User: How can a nanobody grip a surface where a hydrophobic patch lies among acidic and basic side chains? The target is a bacterial BrnT family toxin.

Target sequence: MYYMKLAFTWDENKNASNKQKHGVSFEEASTIFNSSPLEIFEDPDHSDAEDRYIAVGFSDKARALIVVHCENNVGTEIRIISARKATNKERTEVFGG

Starting nanobody: EVQLVESGGGLVQPGGSLRLSCAASGFPFKFYAMSWVRQAPGKGLEWIGRIYPDDSANYNPSLKSLVTISRDNSKNTLYLQMNSLRAEDTATYYCAKDDTPDGEPIDGLDGLDYWGQGTTVTVSS

Predicted complex (target, then binder):
């Protein structure tokens, strides 16, 4: 598996609230970008200058996650905004049975 | 571009039933919670309920017995089933999209960033 050299950033207060709310740390969420399969969807947003995306992949804890993130214009940094476990329905619709 | 288009409104007699649809495009619908909201003539907005990507839903307690929200992700379509309609259910009904696919179970109008143009339901004898 080829490893892209990406930098990850996030708001630590949002990370703490995301862990409390969803049981997913942004540290874990970042690991989906280093594994397969990974699917990325455009997520247009009227409120932000950054391109926003939804990534669906498997974390280092072997869980399917939904990760909302932005990228800078250069594409070298990923800012994680939120993360949660994918539902069984979402996992099936994205990756198949 | 996000678009939400409601349909299925019209004239219905008291006690009747009606199913509204909302066709969604321009965003990855299946990852978002979606809401129905209504506005009776001369009144404020009233949140009806929110459905999540796993098909679970939260409802306004005052309307819970009258409505059912469902979704079909393969058609990018949100539905509102209304039963036992009364004159006070006359309103314009809007579908609305949550700001983020966070999925937090919150009640009310907070977090809604795109709205449809609405479909009008008139309950009259």
């Amino acid at each position: 598996m080829y490893y892209m050299k990406l930098a990850f950033t996030w708001d630590e207060n949002k990370n703490a609230s995301n862990k409390q709310k969803h049981g997913v740390s942004f540290e874990e969420a970042s690991t989906i970008f280093n594994s397969s399969p990974l699917e990325i969807f455009e997520d247009p947003d009227h409120s932000d200058a950054e391109d926003r995306y939804i990534a669906v992949g498997f974390s280092d804890k072997a869980r399917a996650l939904i990760v909302v993130h932005c990228e800078n214009n250069v594409g070298t940094e990923i800012r994680i905004i939120s993360a949660r476990k994918a539902t069984n329905k979402e996992r099936t619709e994205v990756f198949g049975g | 571009e996000v678009q939400l288009v409601e349909s299925g409104g019209g004239l219905v007699q008291p006690g009747g039933s009606l199913r509204l649809s909302c066709a969604a495009s321009g965003f990855p619908f299946k990852f978002y919670a979606m809401s129905w909201v209504r506005q009776a003539p001369g009144k404020g907005l009233e949140w009806i309920g929110r459905i999540y990507p796993d098909d679970s839903a939260n409802y306004n307690p005052s309307l819970k017995s009258l409505v059912t929200i469902s979704r079909d992700n393969s058609k990018n379509t949100l539905y509102l089933q209304m039963n036992s309609l009364r004159a006070e259910d006359t309103a314009t009904y809007y579908c609305a999209k949550d700001d983020t696919p966070d999925g937090e179970p919150i009640d009310g109008l907070d977090g809604l960033d795109y709205w449809g143009q609405g479909t009008t339901v008139t309950v009259s004898s």

Expert: It has to cover the patch while accommodating the charges. Initially, binder Phe31 rests against target Phe41, Ile54, Val56, Ile66, Glu90 and Val94, while binder carboxylates pair with target Lys21 and Lys89. Numbering is sequential along each chain, not an antibody scheme. All structures and binding effects here are computed, not measured.

User: What does Gly103Ile do in the binder's CDR3?

Expert: It is predicted to boost binding and becomes the baseline. Glycine has no steady partner, whereas isoleucine lies against target Arg84, plausibly using arginine's hydrocarbon stretch.

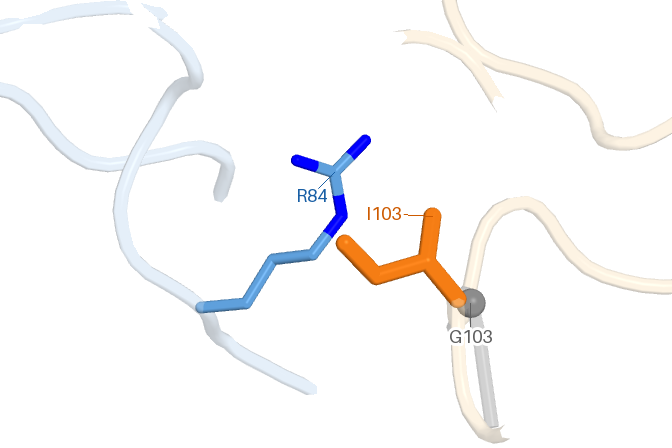
Gly103Ile beside target Arg84, with the old residue gray, the new orange and target residues blue. Dashes in these pictures mark polar contacts in a single prediction; some don't hold up in repeat predictions, and the text doesn't count them.

User: And nearby Pro101Glu?

Expert: Predicted affinity decreases sharply. Proline touches target Ile54 and Val68, and its backbone hydrogen-bonds to target Arg84. The variant cannot be placed reliably, perhaps because burying a charge there is costly.

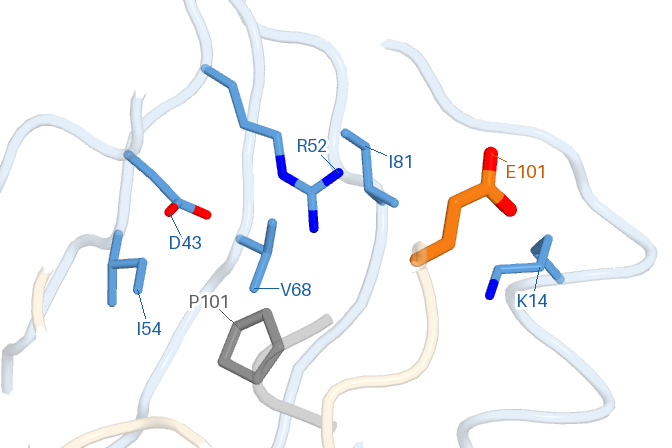
Pro101Glu overlaid on the earlier pose, near target Ile54 and Val68.

User: What about Lys30Tyr in CDR1?

Expert: It badly underperforms in silico. Tyrosine keeps target Glu93 and trades target Phe41 for Val94, while binder Pro28, Asp55 and Asn73 lose contacts. The rigid ring may shift the surrounding fit.

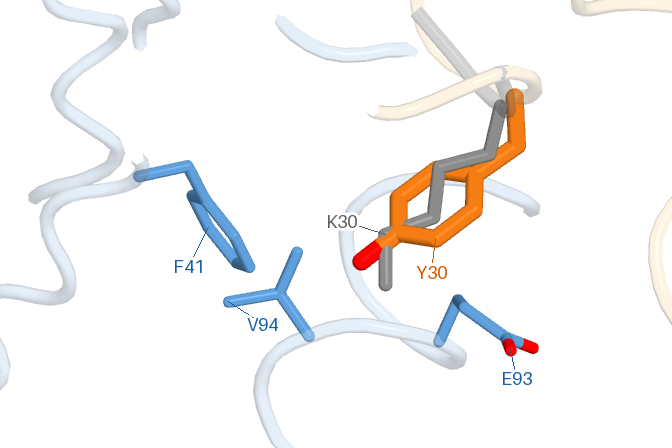
Lys30Tyr with target Phe41, Glu93 and Val94.

User: Suppose Pro28Tyr, Tyr32Lys and Thr100Tyr come together?

Expert: They are predicted to diminish binding greatly, leaving no dependable pose. In the baseline, binder Pro28 and Tyr32 meet target Asp43, and binder Thr100 grazes target Arg52. Losing Tyr32's hydrogen bond may matter, but no mutation is isolated.

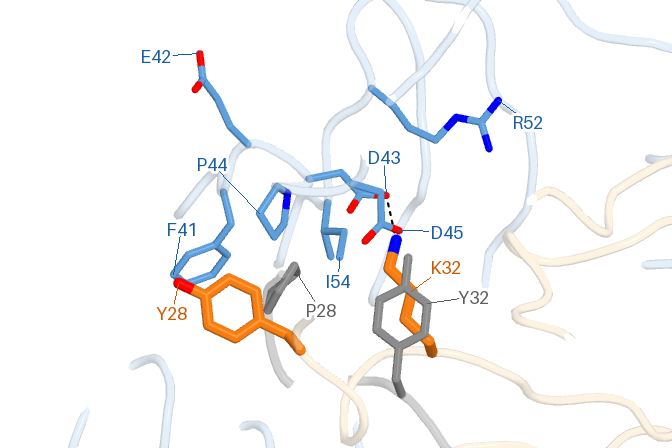
Pro28Tyr and Tyr32Lys near target Phe41, Asp43 and Arg52.

User: How about Thr100Asp, Ile103Ala and Glu104Asp in CDR3?

Expert: Predicted affinity decreases steeply. Binder Asp100 gains a hydrogen bond to target Ser82, and Asp104 still pairs with target Lys21, but alanine loses target Arg84. Lost packing or the added charge could be responsible.

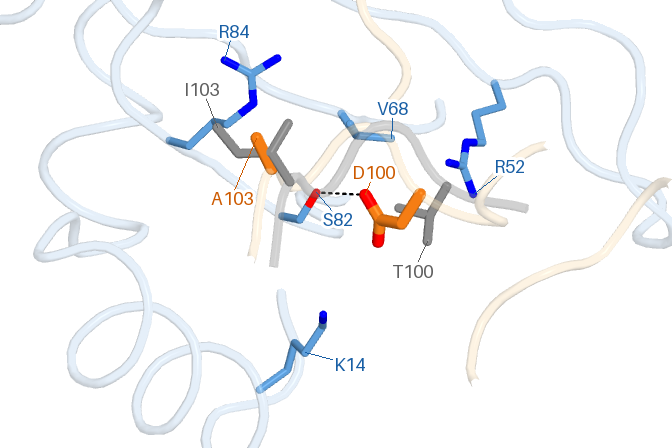
Thr100Asp and Ile103Ala near target Arg52, Ser82 and Arg84.

User: And Lys30Leu, Ala57Thr and Tyr114Lys?

Expert: This design outperforms the baseline in silico and replaces it. Leucine leaves target Phe41 and lies against the target's helical Glu90 and Glu93, possibly suiting their methylene groups. Binder position 57 stays out of contact, and 114 loses target His46. The credit cannot be divided.

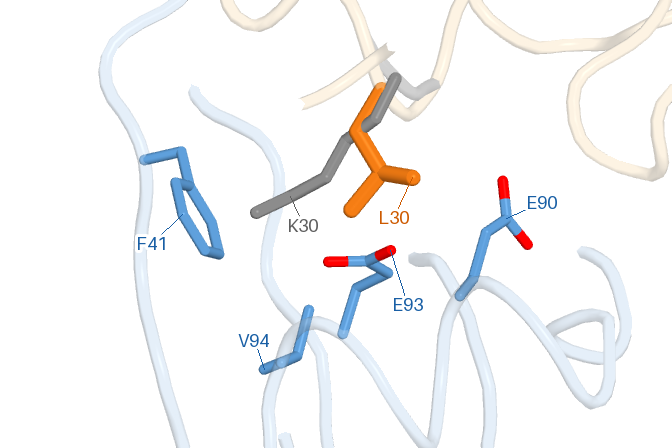
Lys30Leu among target Phe41, Glu90, Glu93 and Val94.

User: What happens with Asp55Gly in CDR2?

Expert: Predicted affinity decreases. Aspartate both touches target Lys89 and forms a salt bridge with it. Glycine does neither, which likely explains the loss.

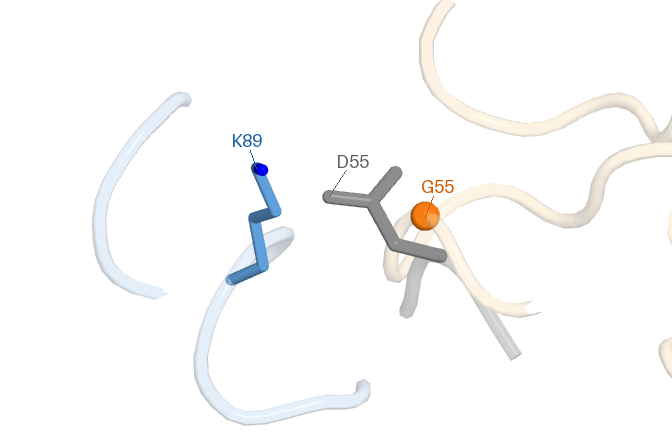
Asp55Gly beside target Lys89.

User: Consider Leu30Tyr, Tyr32Met and Asp102Trp.

Expert: That design underperforms severely in silico, with no trustworthy pose. It replaces the leucine on the target helix, the tyrosine bonded to target Asp43, and the carboxylate engaging target Lys21 and His22. Any of these might contribute.

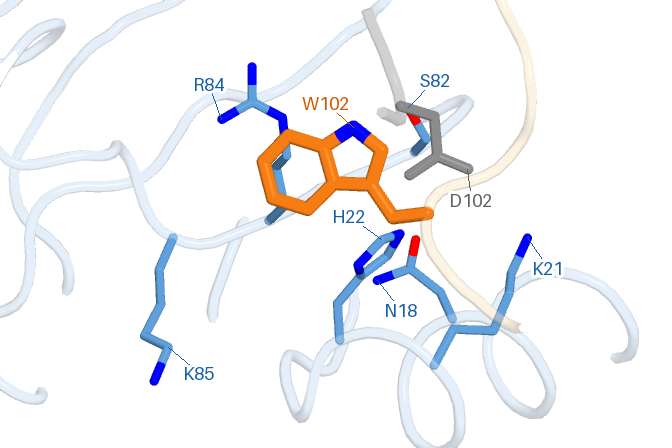
Asp102Trp overlaid on the earlier pose, near target Lys21 and His22.

User: What of Lys97Asn, at the base of CDR3?

Expert: Predicted affinity is essentially unchanged, so the baseline stays. A salt bridge to target Asp45 disappears, while binder Asp99 gains a backbone hydrogen bond to target Arg52, perhaps compensating.

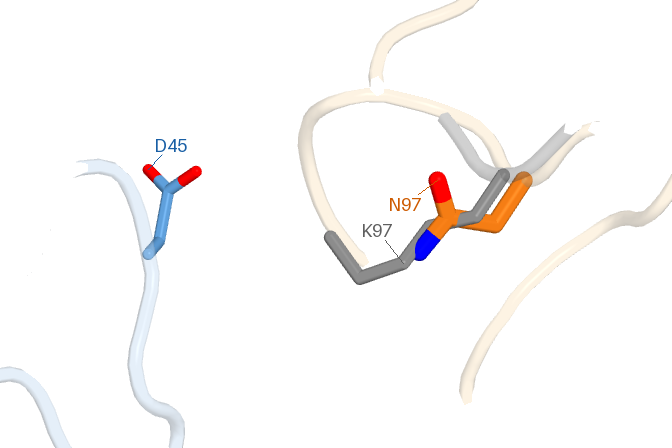
Lys97Asn beside target Asp45.

User: And Pro28Tyr alone?

Expert: It is predicted to diminish binding. Either residue touches target Phe41, but binder Tyr32 and Pro53 lose packing against target Asp43 and Glu90, respectively. The larger ring may displace the loops.

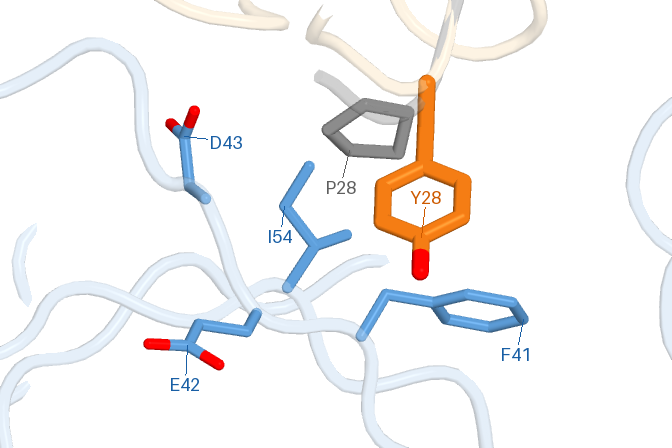
Pro28Tyr near target Phe41 and Asp43.

User: How do Gly26Phe, Tyr32Asn and Lys114His fare?

Expert: Predicted affinity decreases greatly, and the pose is uncertain. Of the replaced residues, Tyr32 has the clearest role, bonding to target Asp43; Gly26 only brushes target Pro44. Asparagine may be too short, though the other mutations confound that reading.

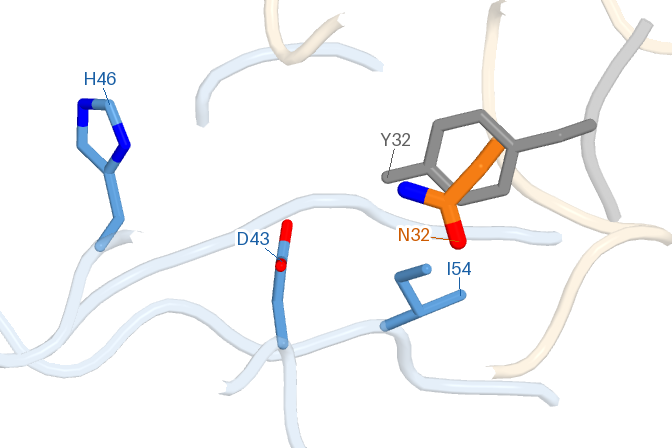
Tyr32Asn with target Asp43, His46 and Ile54.

User: What about Pro101Asn, Ile103Leu and Asp113Glu?

Expert: Together they underperform in silico. Asparagine exchanges proline's contacts for hydrogen bonds to target His22 and Ser82, while binder Asp102 loses its bond to that histidine. Leucine retains target Arg84, and glutamate escapes the like charge of target Asp45. The new polar contacts may not repay those lost.

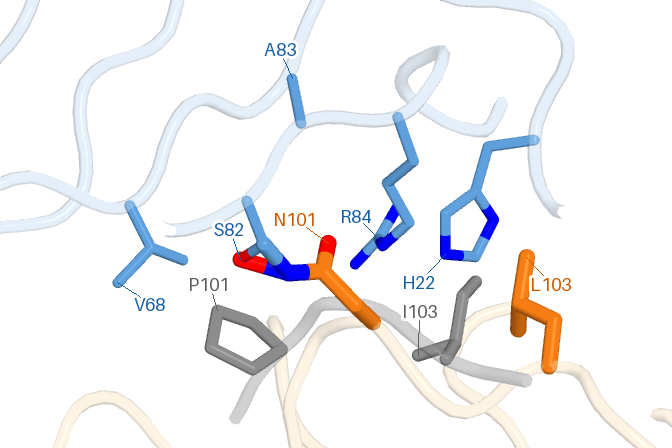
Pro101Asn and Ile103Leu near target His22, Ser82 and Arg84, with the old binder overlaid on the new pose.

User: And Pro101Val?

Expert: Predicted affinity increases, making this the baseline. Valine keeps the backbone hydrogen bond to target Arg84, without proline's steady packing on target Ile54 and Val68. A small nonpolar residue seems suitable, but the contacts do not explain the gain.

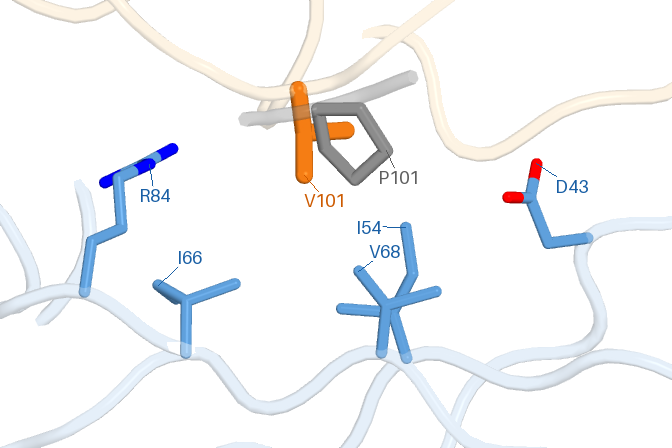
Pro101Val with target Ile54, Val68 and Arg84.

User: What does Glu104Asp do by itself?

Expert: It roughly matches the baseline in silico and is not kept. Both acids form a salt bridge with target Lys21, suggesting that the earlier combination suffers mainly from Thr100Asp, Ile103Ala or both.

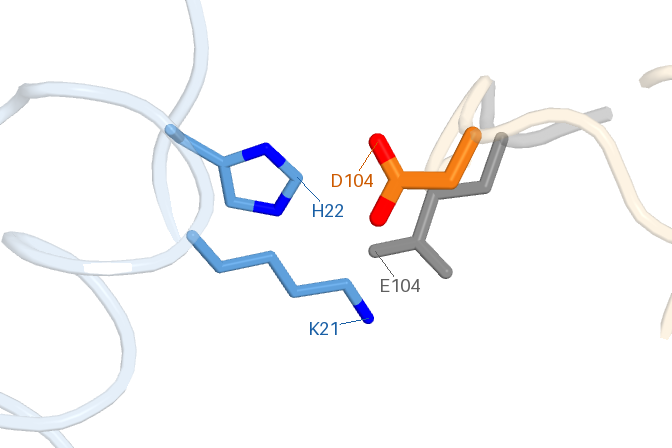
Glu104Asp beside target Lys21 and His22.

User: How does Pro53Val in CDR2 compare?

Expert: It underperforms in silico. Contact with target Glu90 persists, but binder Leu30 loses target Glu93, and binder Lys114 loses the salt bridge it makes with target Asp45 in this baseline. Proline may hold a useful loop shape.

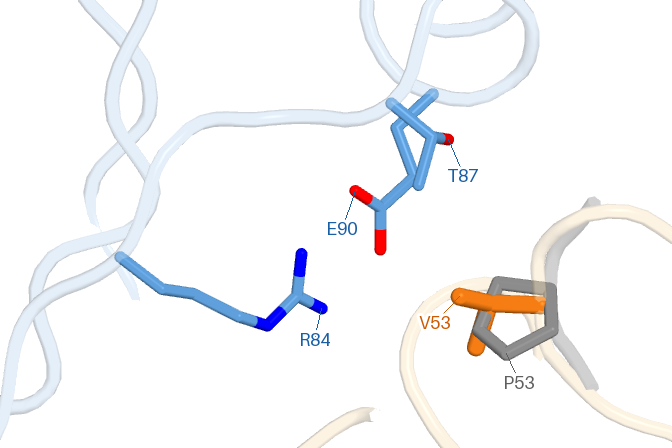
Pro53Val near target Arg84, Thr87 and Glu90.

User: And Phe27Asn in CDR1?

Expert: It is predicted to diminish binding substantially. Both residues merely skim target Pro44, though binder Lys114 again loses its salt bridge. Phenylalanine may support the loop from within.

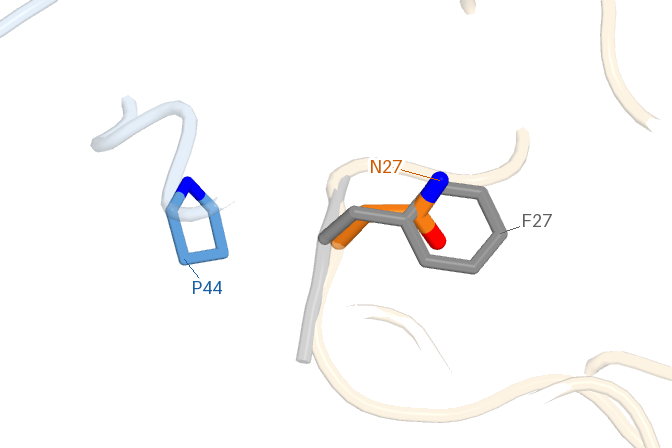
Phe27Asn beside target Pro44.

User: What about Asp54Thr?

Expert: Predicted affinity decreases. Both CDR2 residues rest against target Thr87, so the contacts offer no explanation.

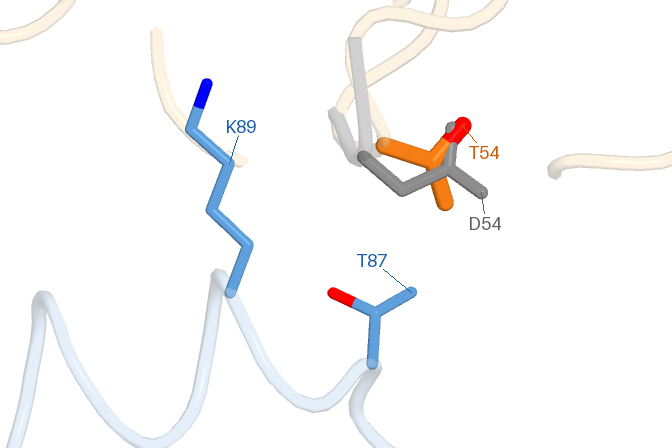
Asp54Thr with target Thr87 and Lys89.

User: And Asp55Tyr next door?

Expert: Predicted binding holds about level, and aspartate stays. Tyrosine gives up the salt bridge but still leans on target Lys89. Given glycine's result, packing may be able to substitute for charge here.

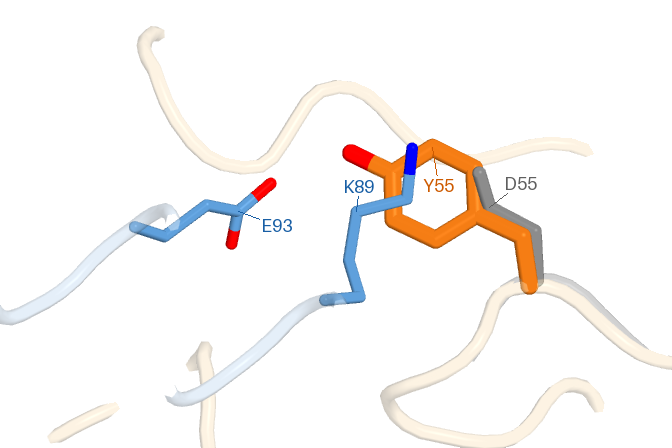
Asp55Tyr near target Lys89 and Glu93.

User: What if Asp55Gly, Ile103Ala and Glu104Tyr are combined?

Expert: The design underperforms in silico by a wide margin. These positions lose their respective target partners, Lys89, Arg84 and Lys21, and the losses probably accumulate.

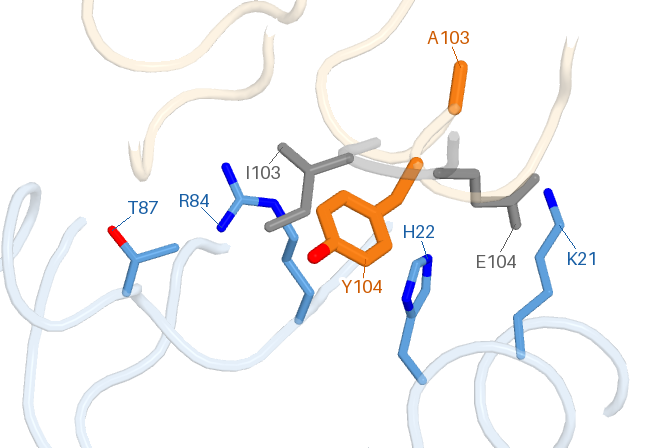
Glu104Tyr and Ile103Ala near target Lys21 and Arg84.

User: Which design is best overall?

Expert: The one carrying Lys30Leu, Ala57Thr, Pro101Val, Gly103Ile and Tyr114Lys. It far outperforms the start in silico, although its modelled interface is only moderately certain.

Final sequence: EVQLVESGGGLVQPGGSLRLSCAASGFPFLFYAMSWVRQAPGKGLEWIGRIYPDDSTNYNPSLKSLVTISRDNSKNTLYLQMNSLRAEDTATYYCAKDDTVDIEPIDGLDGLDKWGQGTTVTVSS

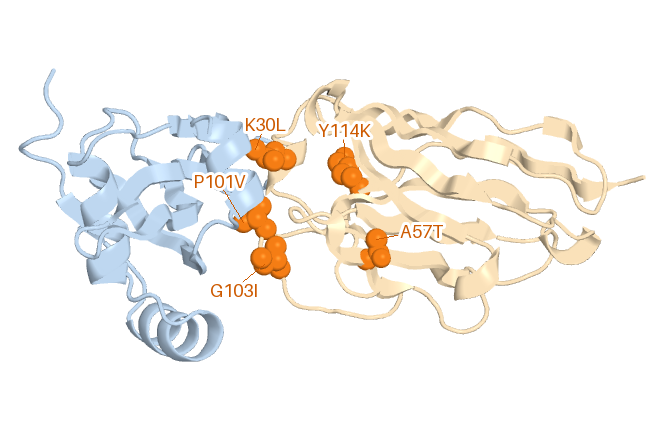
The final complex, with the target pale blue, the binder pale orange and mutated side chains as orange spheres.

User: So what does this target want from a binder?

Expert: The predictions favor nonpolar packing flanked by polar partners. In CDR1, Phe31 covers the hydrophobic patch, Tyr32 bonds to target Asp43, and Leu30 lies on the target helix. However, Phe31 is never varied, and neither Tyr32 nor Leu30 is assessed in isolation.

In CDR3, they favor valine at 101 and isoleucine at 103, both engaging target Arg84, with acids at 102 and 104 facing target Lys21; either acid serves at 104. In CDR2, they favor Pro53, Asp54 and a side chain at 55 that reaches target Lys89.

They disfavor tyrosine at binder positions 28 and 30, glutamate at 101, glycine at 55, and asparagine in place of Phe27, even though that residue hardly meets the target.